# Side-chain swaps in a minibinder against a CheW-like domain-containing protein

Target, a CheW-like domain-containing protein: MQISPTPSTQTLKTADRLQQLLPDVFNPKTVAGEQFLRVQLTPDLTIALALSWVEESLLLPTQLVTPMPNMSPSMMGLMSSKDQVFWAINLAQLLELPMVLEPSQYYEVVVIRALPSNVDQSSTKENINADEELYLGLVVPKIRSSVRLSPDDIVSPVDEVDASLHPYLSGQVVIDDEVILVLSAEAIGAARSLTSAEF

Starting binder: SIERAVRQLARIFARAMRGAPDDEILYYLRRVLEKVEAQTGYRFEARIEDGKIVVDVFARSPGGGDRQVARVEVPIN

Structure prediction before any mutation:
């Protein structure tokens, strides 16, 4: 008897076969592009993160984040999900934006996948640390809805962008007259300030 | 896996709290472990021995009698 049920098994073969069998009139919509999660970081700034890098989004009771002493200001503490322990970080503060989270009984958290980092100035390089965190919890002021964007929708920024965002910037889009900056979740996960070491 | 998560946690404490008194390290470590216990079917026993953080991992049993399934040892450099 299994105490922990296994995740549901997915197969891709059914979808492939249906595409082969329905080449005619049932092709009225081609869903193009990639999904992005929109996240409001300040009253005047919304960003988009590729949903392929997002493991989940959730409302996390604030008491489930365990503060640690002597951490950089953006590192709010440790959280856990799905048998993993990882940092909860204040994303606006990591990006050096002037934003203070409103008091609440919960945080809005976007959990992203973070690749093992070998940019740490003291890490040994040949043995990628298999024990490093695979997730980061991005605490944000507000999670908005997702949106599907074509690569053609994402363009280089034409206006000046805050220099603190430059290391993470992938482009921008305009949705309903709002300029939304596309940031790289991969670059956020690799940020040097998340290693807590300053050298 | 739960062993991997506990090892990652122990390494975080070994780096972030280097030089802190043992009882202070264990205080914060146990607070995080308690939250993990509340969200999983595991129980943990943490201590510091010979300059190492040691965490024993037990799987809880409905019939009683927890079973140790792992031990994590991480040096505090």

Every structure and outcome below reflects a computed prediction of the interface, not a laboratory measurement.

## I12R

Ile12, in the binder's first helix, rests against Leu78 and Trp87 of the target. Swapping it for arginine is expected to weaken the complex, and the starting design remains the current lead. The mutant cannot be placed on the target with confidence, but a charged side chain probably suits this hydrophobic patch poorly.

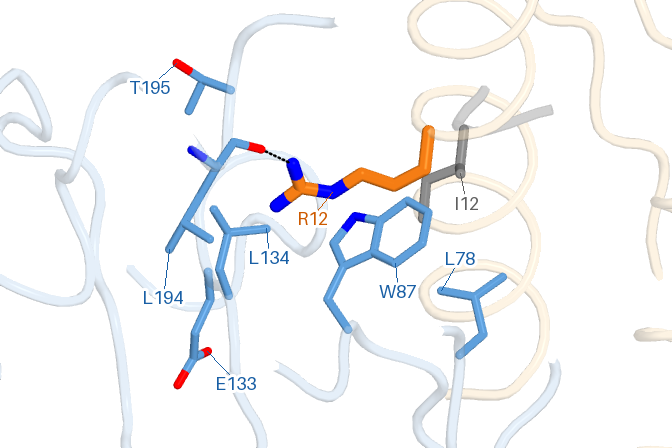
I12R, with the old side chain in gray, the new one in orange, and target residues including Leu78, Trp87 and Glu133 in blue. The close-ups each come from a single predicted structure, whose polar contacts are dashed; the discussion ignores those that don't recur across predictions.

## Y28A

Tyr28, in the binder's second helix, lies against target Pro69. With alanine in its place, predicted recognition is poorer than in the current lead, so tyrosine stays. No reliable binding arrangement emerges. Aromatic rings often stack well on proline, and a methyl group presumably cannot replace that surface.

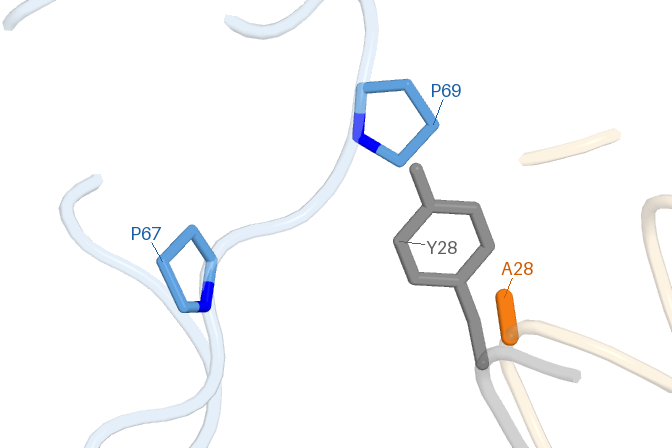
Y28A beside target Pro67 and Pro69.

## A38L

Ala38, in the binder's second helix, has no lasting contact with the target. A swap to leucine is predicted to make the binder more potent, and this mutant becomes the current lead. Leu38 also lacks a steady partner, so contacts do not explain the gain.

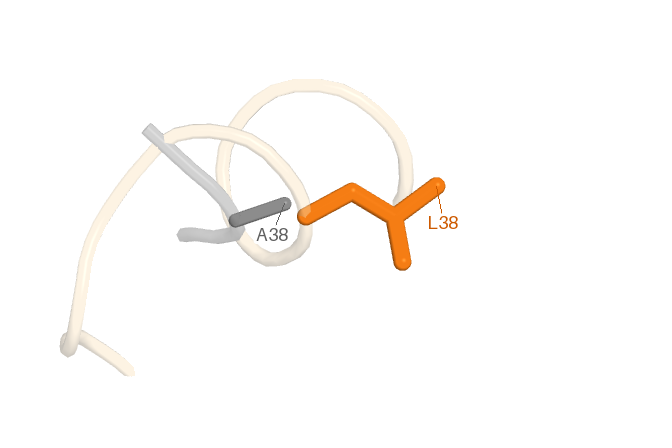
A38L, with no target residue near enough to draw.

## Y28H

This swap replaces binder Tyr28, which leans on target Pro69, with histidine. The expectation is that it weakens binding, and it is not kept. His28 still meets Pro69, but binder Arg11 loses its salt bridge to target Asp131, and binder Val32 parts from target Leu78. The smaller, more polar ring may seat the binder less well, with effects beyond its own position.

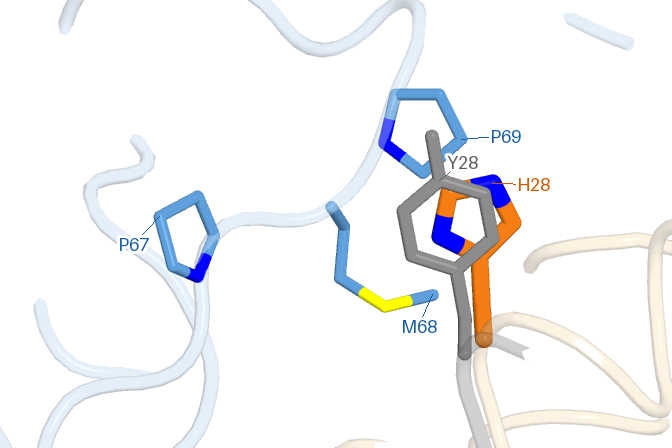
Y28H with target Pro67, Met68 and Pro69.

## E24M

Glu24, in the binder's second helix, makes no consistent target contact. If it is swapped for methionine, the binder is predicted to bind more strongly, and E24M joins A38L in the current lead.

Met24 settles against target Pro69 and Phe199. Binder Met17 and Ala20 also reach Phe199, although binder Arg4 loses its hydrogen bond to the backbone of target Ala130. A flexible, nonpolar side chain probably completes a hydrophobic cluster that a carboxylate could not join.

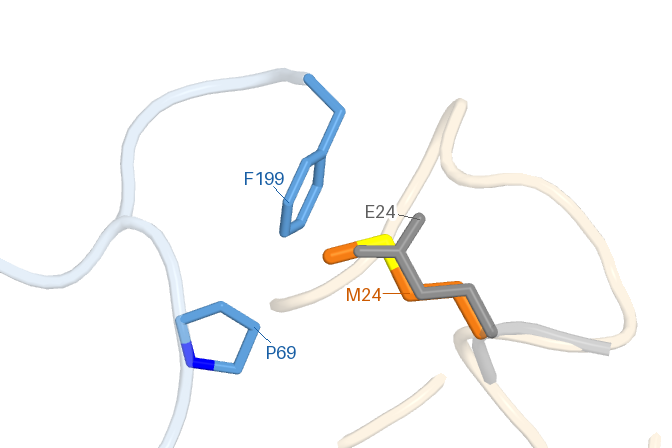
E24M with target Pro69 and Phe199.

## M17L

Met17, in the binder's first helix, touches target Met68 and Phe199. Leucine here is expected to weaken the complex, so methionine is retained. Leu17 contacts Met68 and Pro69 but no longer Phe199. Both side chains are hydrophobic, which suggests that the reach and flexibility of unbranched methionine are what matter.

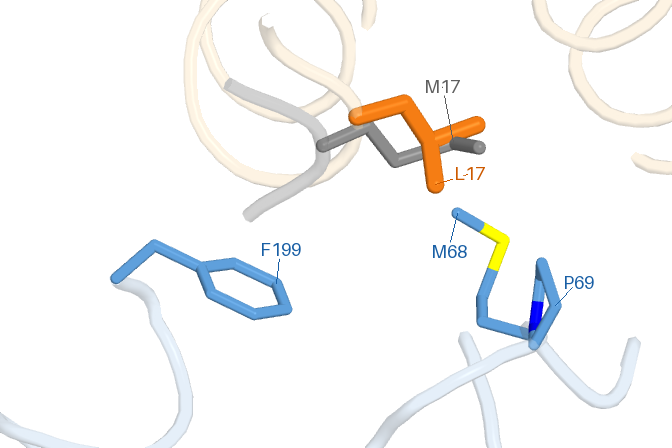
M17L among target Met68, Pro69 and Phe199.

## V36I

Val36, in the binder's second helix, only grazes target Ser80 and Val85. In the isoleucine mutant, modelled recognition improves over the current lead, and the swap is carried forward. Ile36 touches the same residues just as lightly. Its extra carbon may fill space at the interface or within the binder, but the contacts leave the cause open.

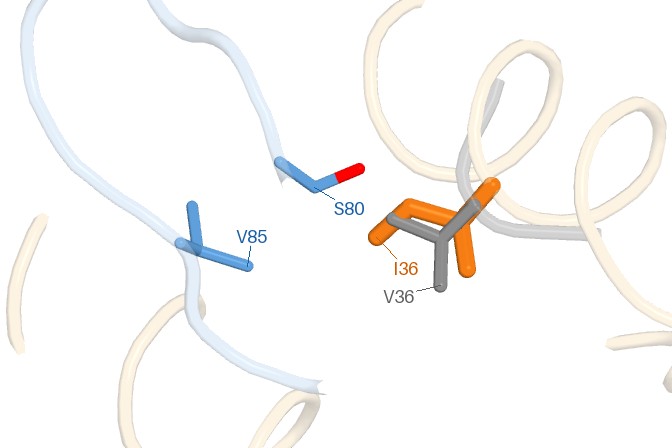
V36I near target Ser80 and Val85.

## F13Y

Phe13, in the binder's first helix, sits against target Met68 and Leu78. Tyrosine is predicted to render the binder far less potent than the current lead and is not adopted.

Tyr13 keeps both partners, but contacts shift elsewhere. Binder Arg15 gains a salt bridge to target Glu133, and binder Lys35 gains a hydrogen bond to target Thr66 while leaving Leu64. Binder Arg11 and Val32 lose target Asp131 and Leu78, respectively. The added hydroxyl may crowd a nonpolar site or be buried without a partner, a cost that the new polar contacts apparently do not repay.

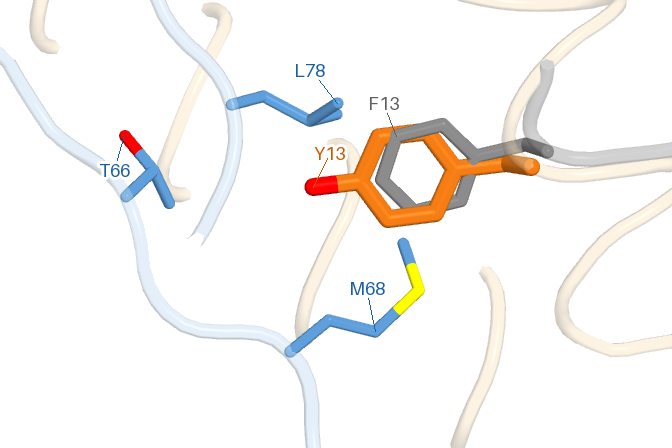
F13Y with target Thr66, Met68 and Leu78.

## F13L

Here binder Phe13, still against target Met68 and Leu78, becomes leucine. The prediction is that this strengthens binding, and the mutant takes over as the current lead. Leu13 retains Met68 but not Leu78, so the gain is not explained by added contacts. Read alongside F13Y, it suggests a tight site that accommodates a smaller, nonpolar side chain more easily than a ring.

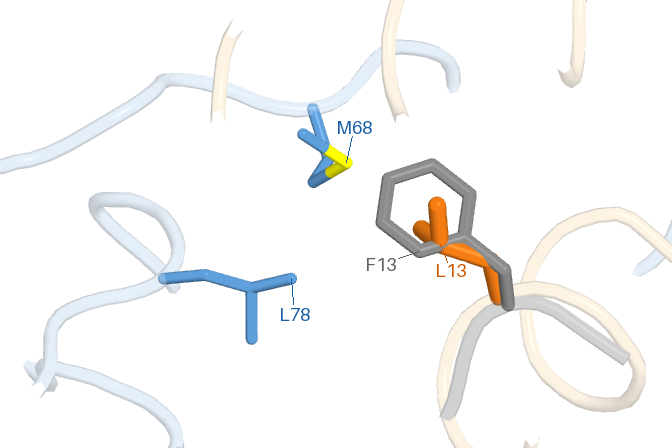
F13L with target Met68 and Leu78.

## Y28P

Binder Tyr28 now touches both Met68 and Pro69 of the target. If it is swapped for proline, the binder is expected to bind far less strongly, and the current lead stands.

Pro28 keeps only Met68. Binder Lys35 gains hydrogen bonds to target Thr66 and the Val65 backbone, while binder Gln39 loses its contact with target Leu64 and its hydrogen bond to the Ser80 backbone. Lacking an amide hydrogen, proline probably distorts the second helix as well as removing the aromatic surface.

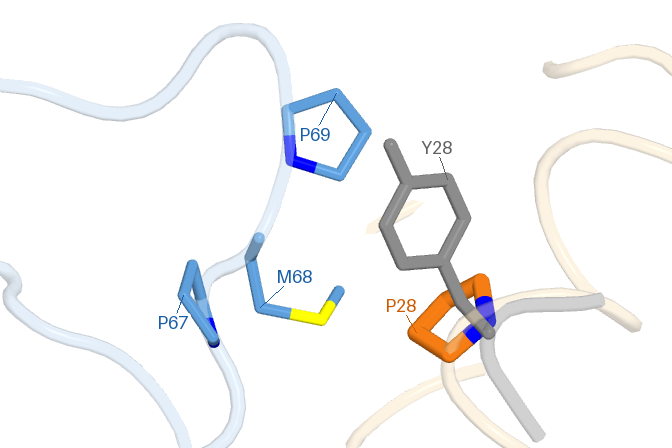
Y28P beside target Pro67, Met68 and Pro69.

## R4F

In the current lead, Arg4 of the binder's first helix lies against target Ala130 and hydrogen-bonds to its backbone. Phenylalanine is expected to leave the complex about as stable, so arginine stays. Phe4 instead meets target Gln84 and Leu134, and this packing may roughly offset the interactions given up.

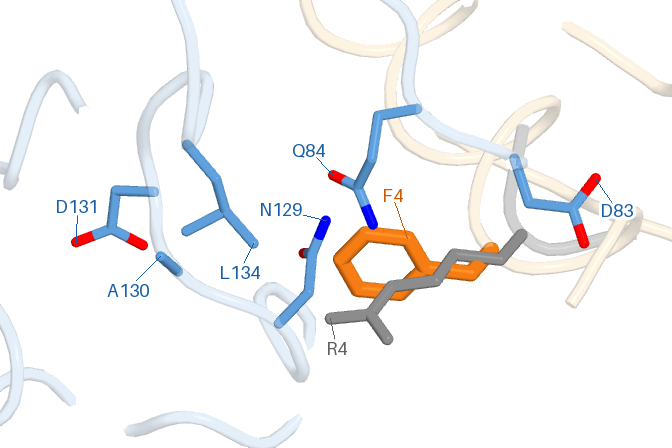
R4F with nearby target residues, including Gln84, Ala130 and Leu134.

## A16G

Ala16, in the binder's first helix, touches target Trp87. In the glycine mutant, computed recognition roughly equals that of the current lead, which is retained.

Gly16 forms a backbone-to-backbone hydrogen bond with target Phe199, whose packing partners now include binder Ile12 and Leu13 in place of Ala20 and Met24. Binder Ala5 gains target Gln84, and Ile12 loses target Val85. Because Phe199 ends the target chain, it may be mobile enough to adopt either arrangement at similar cost.

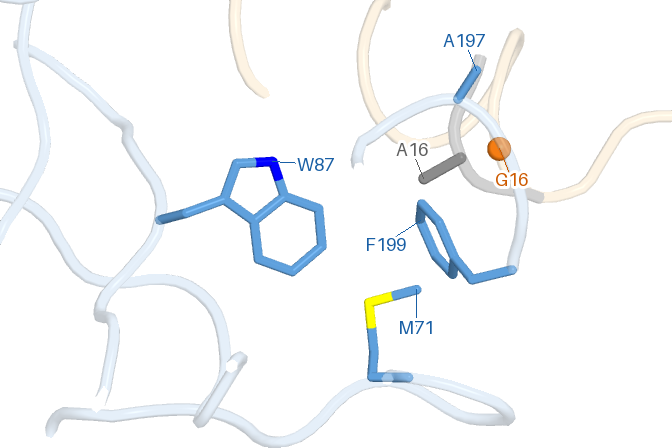
A16G with target Met71, Trp87, Ala197 and Phe199.

## R15N

Arg15, in the binder's first helix, forms a salt bridge with target Glu133. Asparagine is predicted to leave the binder about equally potent, and the swap is not carried forward. Asn15 merely brushes target Ser196. The lost bridge seems to contribute little, as is common when water competes for both charges.

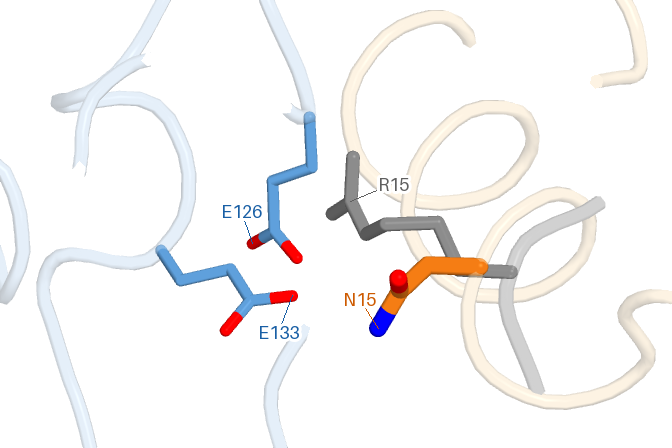
R15N with target Glu126 and Glu133.

## K35A

Lys35, in the binder's second helix, lies along target Gln63 and Leu64 and hydrogen-bonds to the Gln63 backbone. The expectation is that alanine leaves binding about the same, so the current lead is unchanged. Ala35 still touches Leu64, and binder Leu38 now reaches it too, perhaps compensating for the loss of Gln63.

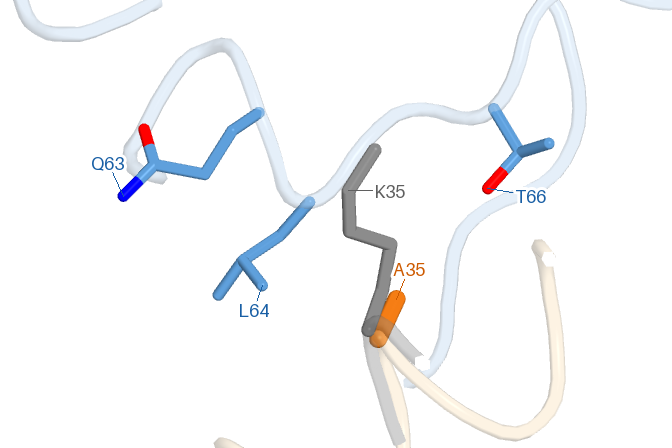
K35A with target Gln63, Leu64 and Thr66.

## Y28K

This swap puts lysine in place of binder Tyr28, the ring against target Met68 and Pro69. So edited, the binder is predicted to bind far less strongly, and tyrosine is kept. The mutant has no dependable placement from which to read contacts. Lysine probably both removes a broad packing face and brings charge to a nonpolar surface.

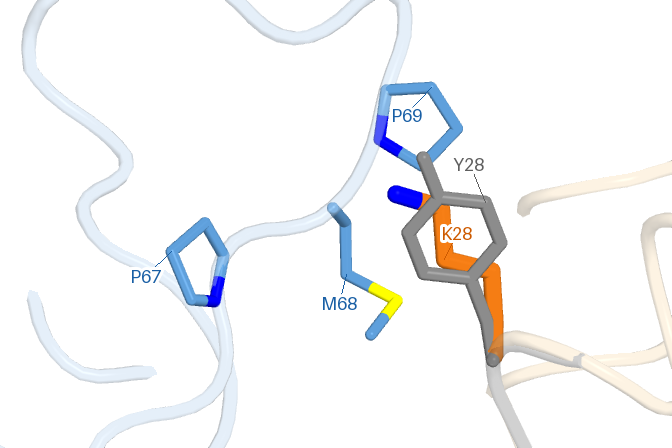
Y28K laid onto the earlier design's pose, with target Pro67, Met68 and Pro69.

## R18G

Arg18, in the loop after the binder's first helix, makes only glancing contact with target Phe199. Glycine is expected to leave the strength of the complex essentially unchanged, and it is not adopted. Gly18 has no stable target partner, and binder Ala16 loses target Trp87. As with A16G, that contact appears dispensable.

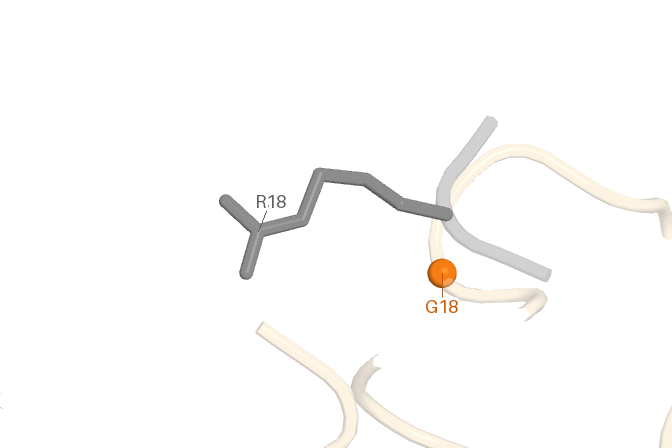
R18G, with no target residue within drawing range.

## A38L, E24M, V36I and F13L together

The best design in the series carries these four swaps. It is predicted to bind far better than the start, and its interface is modelled with confidence.

Final binder: SIERAVRQLARILARAMRGAPDDMILYYLRRVLEKIELQTGYRFEARIEDGKIVVDVFARSPGGGDRQVARVEVPIN

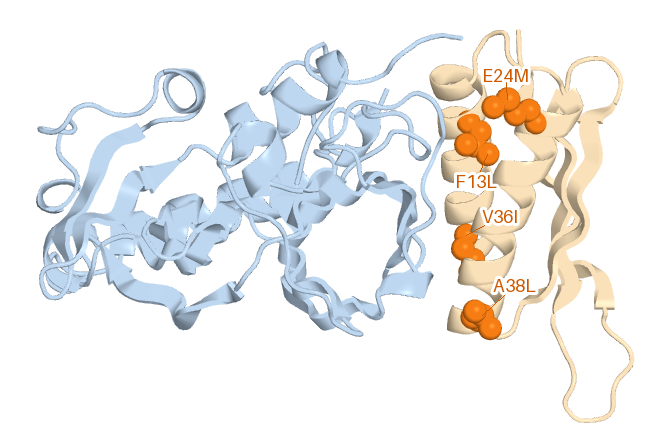
The final complex, with the target in pale blue, the binder in pale orange, and side chains that differ from the start as orange spheres.

The predictions favor a binder whose two helices cover the target's hydrophobic surface at Met68, Pro69, Leu78, Val85, Trp87 and Phe199. On the first helix, this means isoleucine rather than arginine at position 12, leucine in preference to an aromatic ring at 13, and methionine rather than leucine at 17. On the second, it means methionine at 24 and tyrosine at 28, where every replacement tried fares worse. Isoleucine at 36 and leucine at 38 are also favored, although their contacts do not show why.

The surrounding positions appear more tolerant, since binder residues 4, 15, 16, 18 and 35 each accept the single swap tried with little predicted change. Binder Arg7 forms a salt bridge with target Asp131, and binder Gln8 and Gln39 hydrogen-bond to target Gln84 and Ser80, respectively, but no mutant tests their importance.

The predictions argue against placing charge at binder positions 12 and 28, adding a ring hydroxyl at 13, or giving up the tyrosine at 28, especially for proline or lysine. Overall, they favor well-fitted nonpolar side chains at the center of the interface over additional polar contacts around it.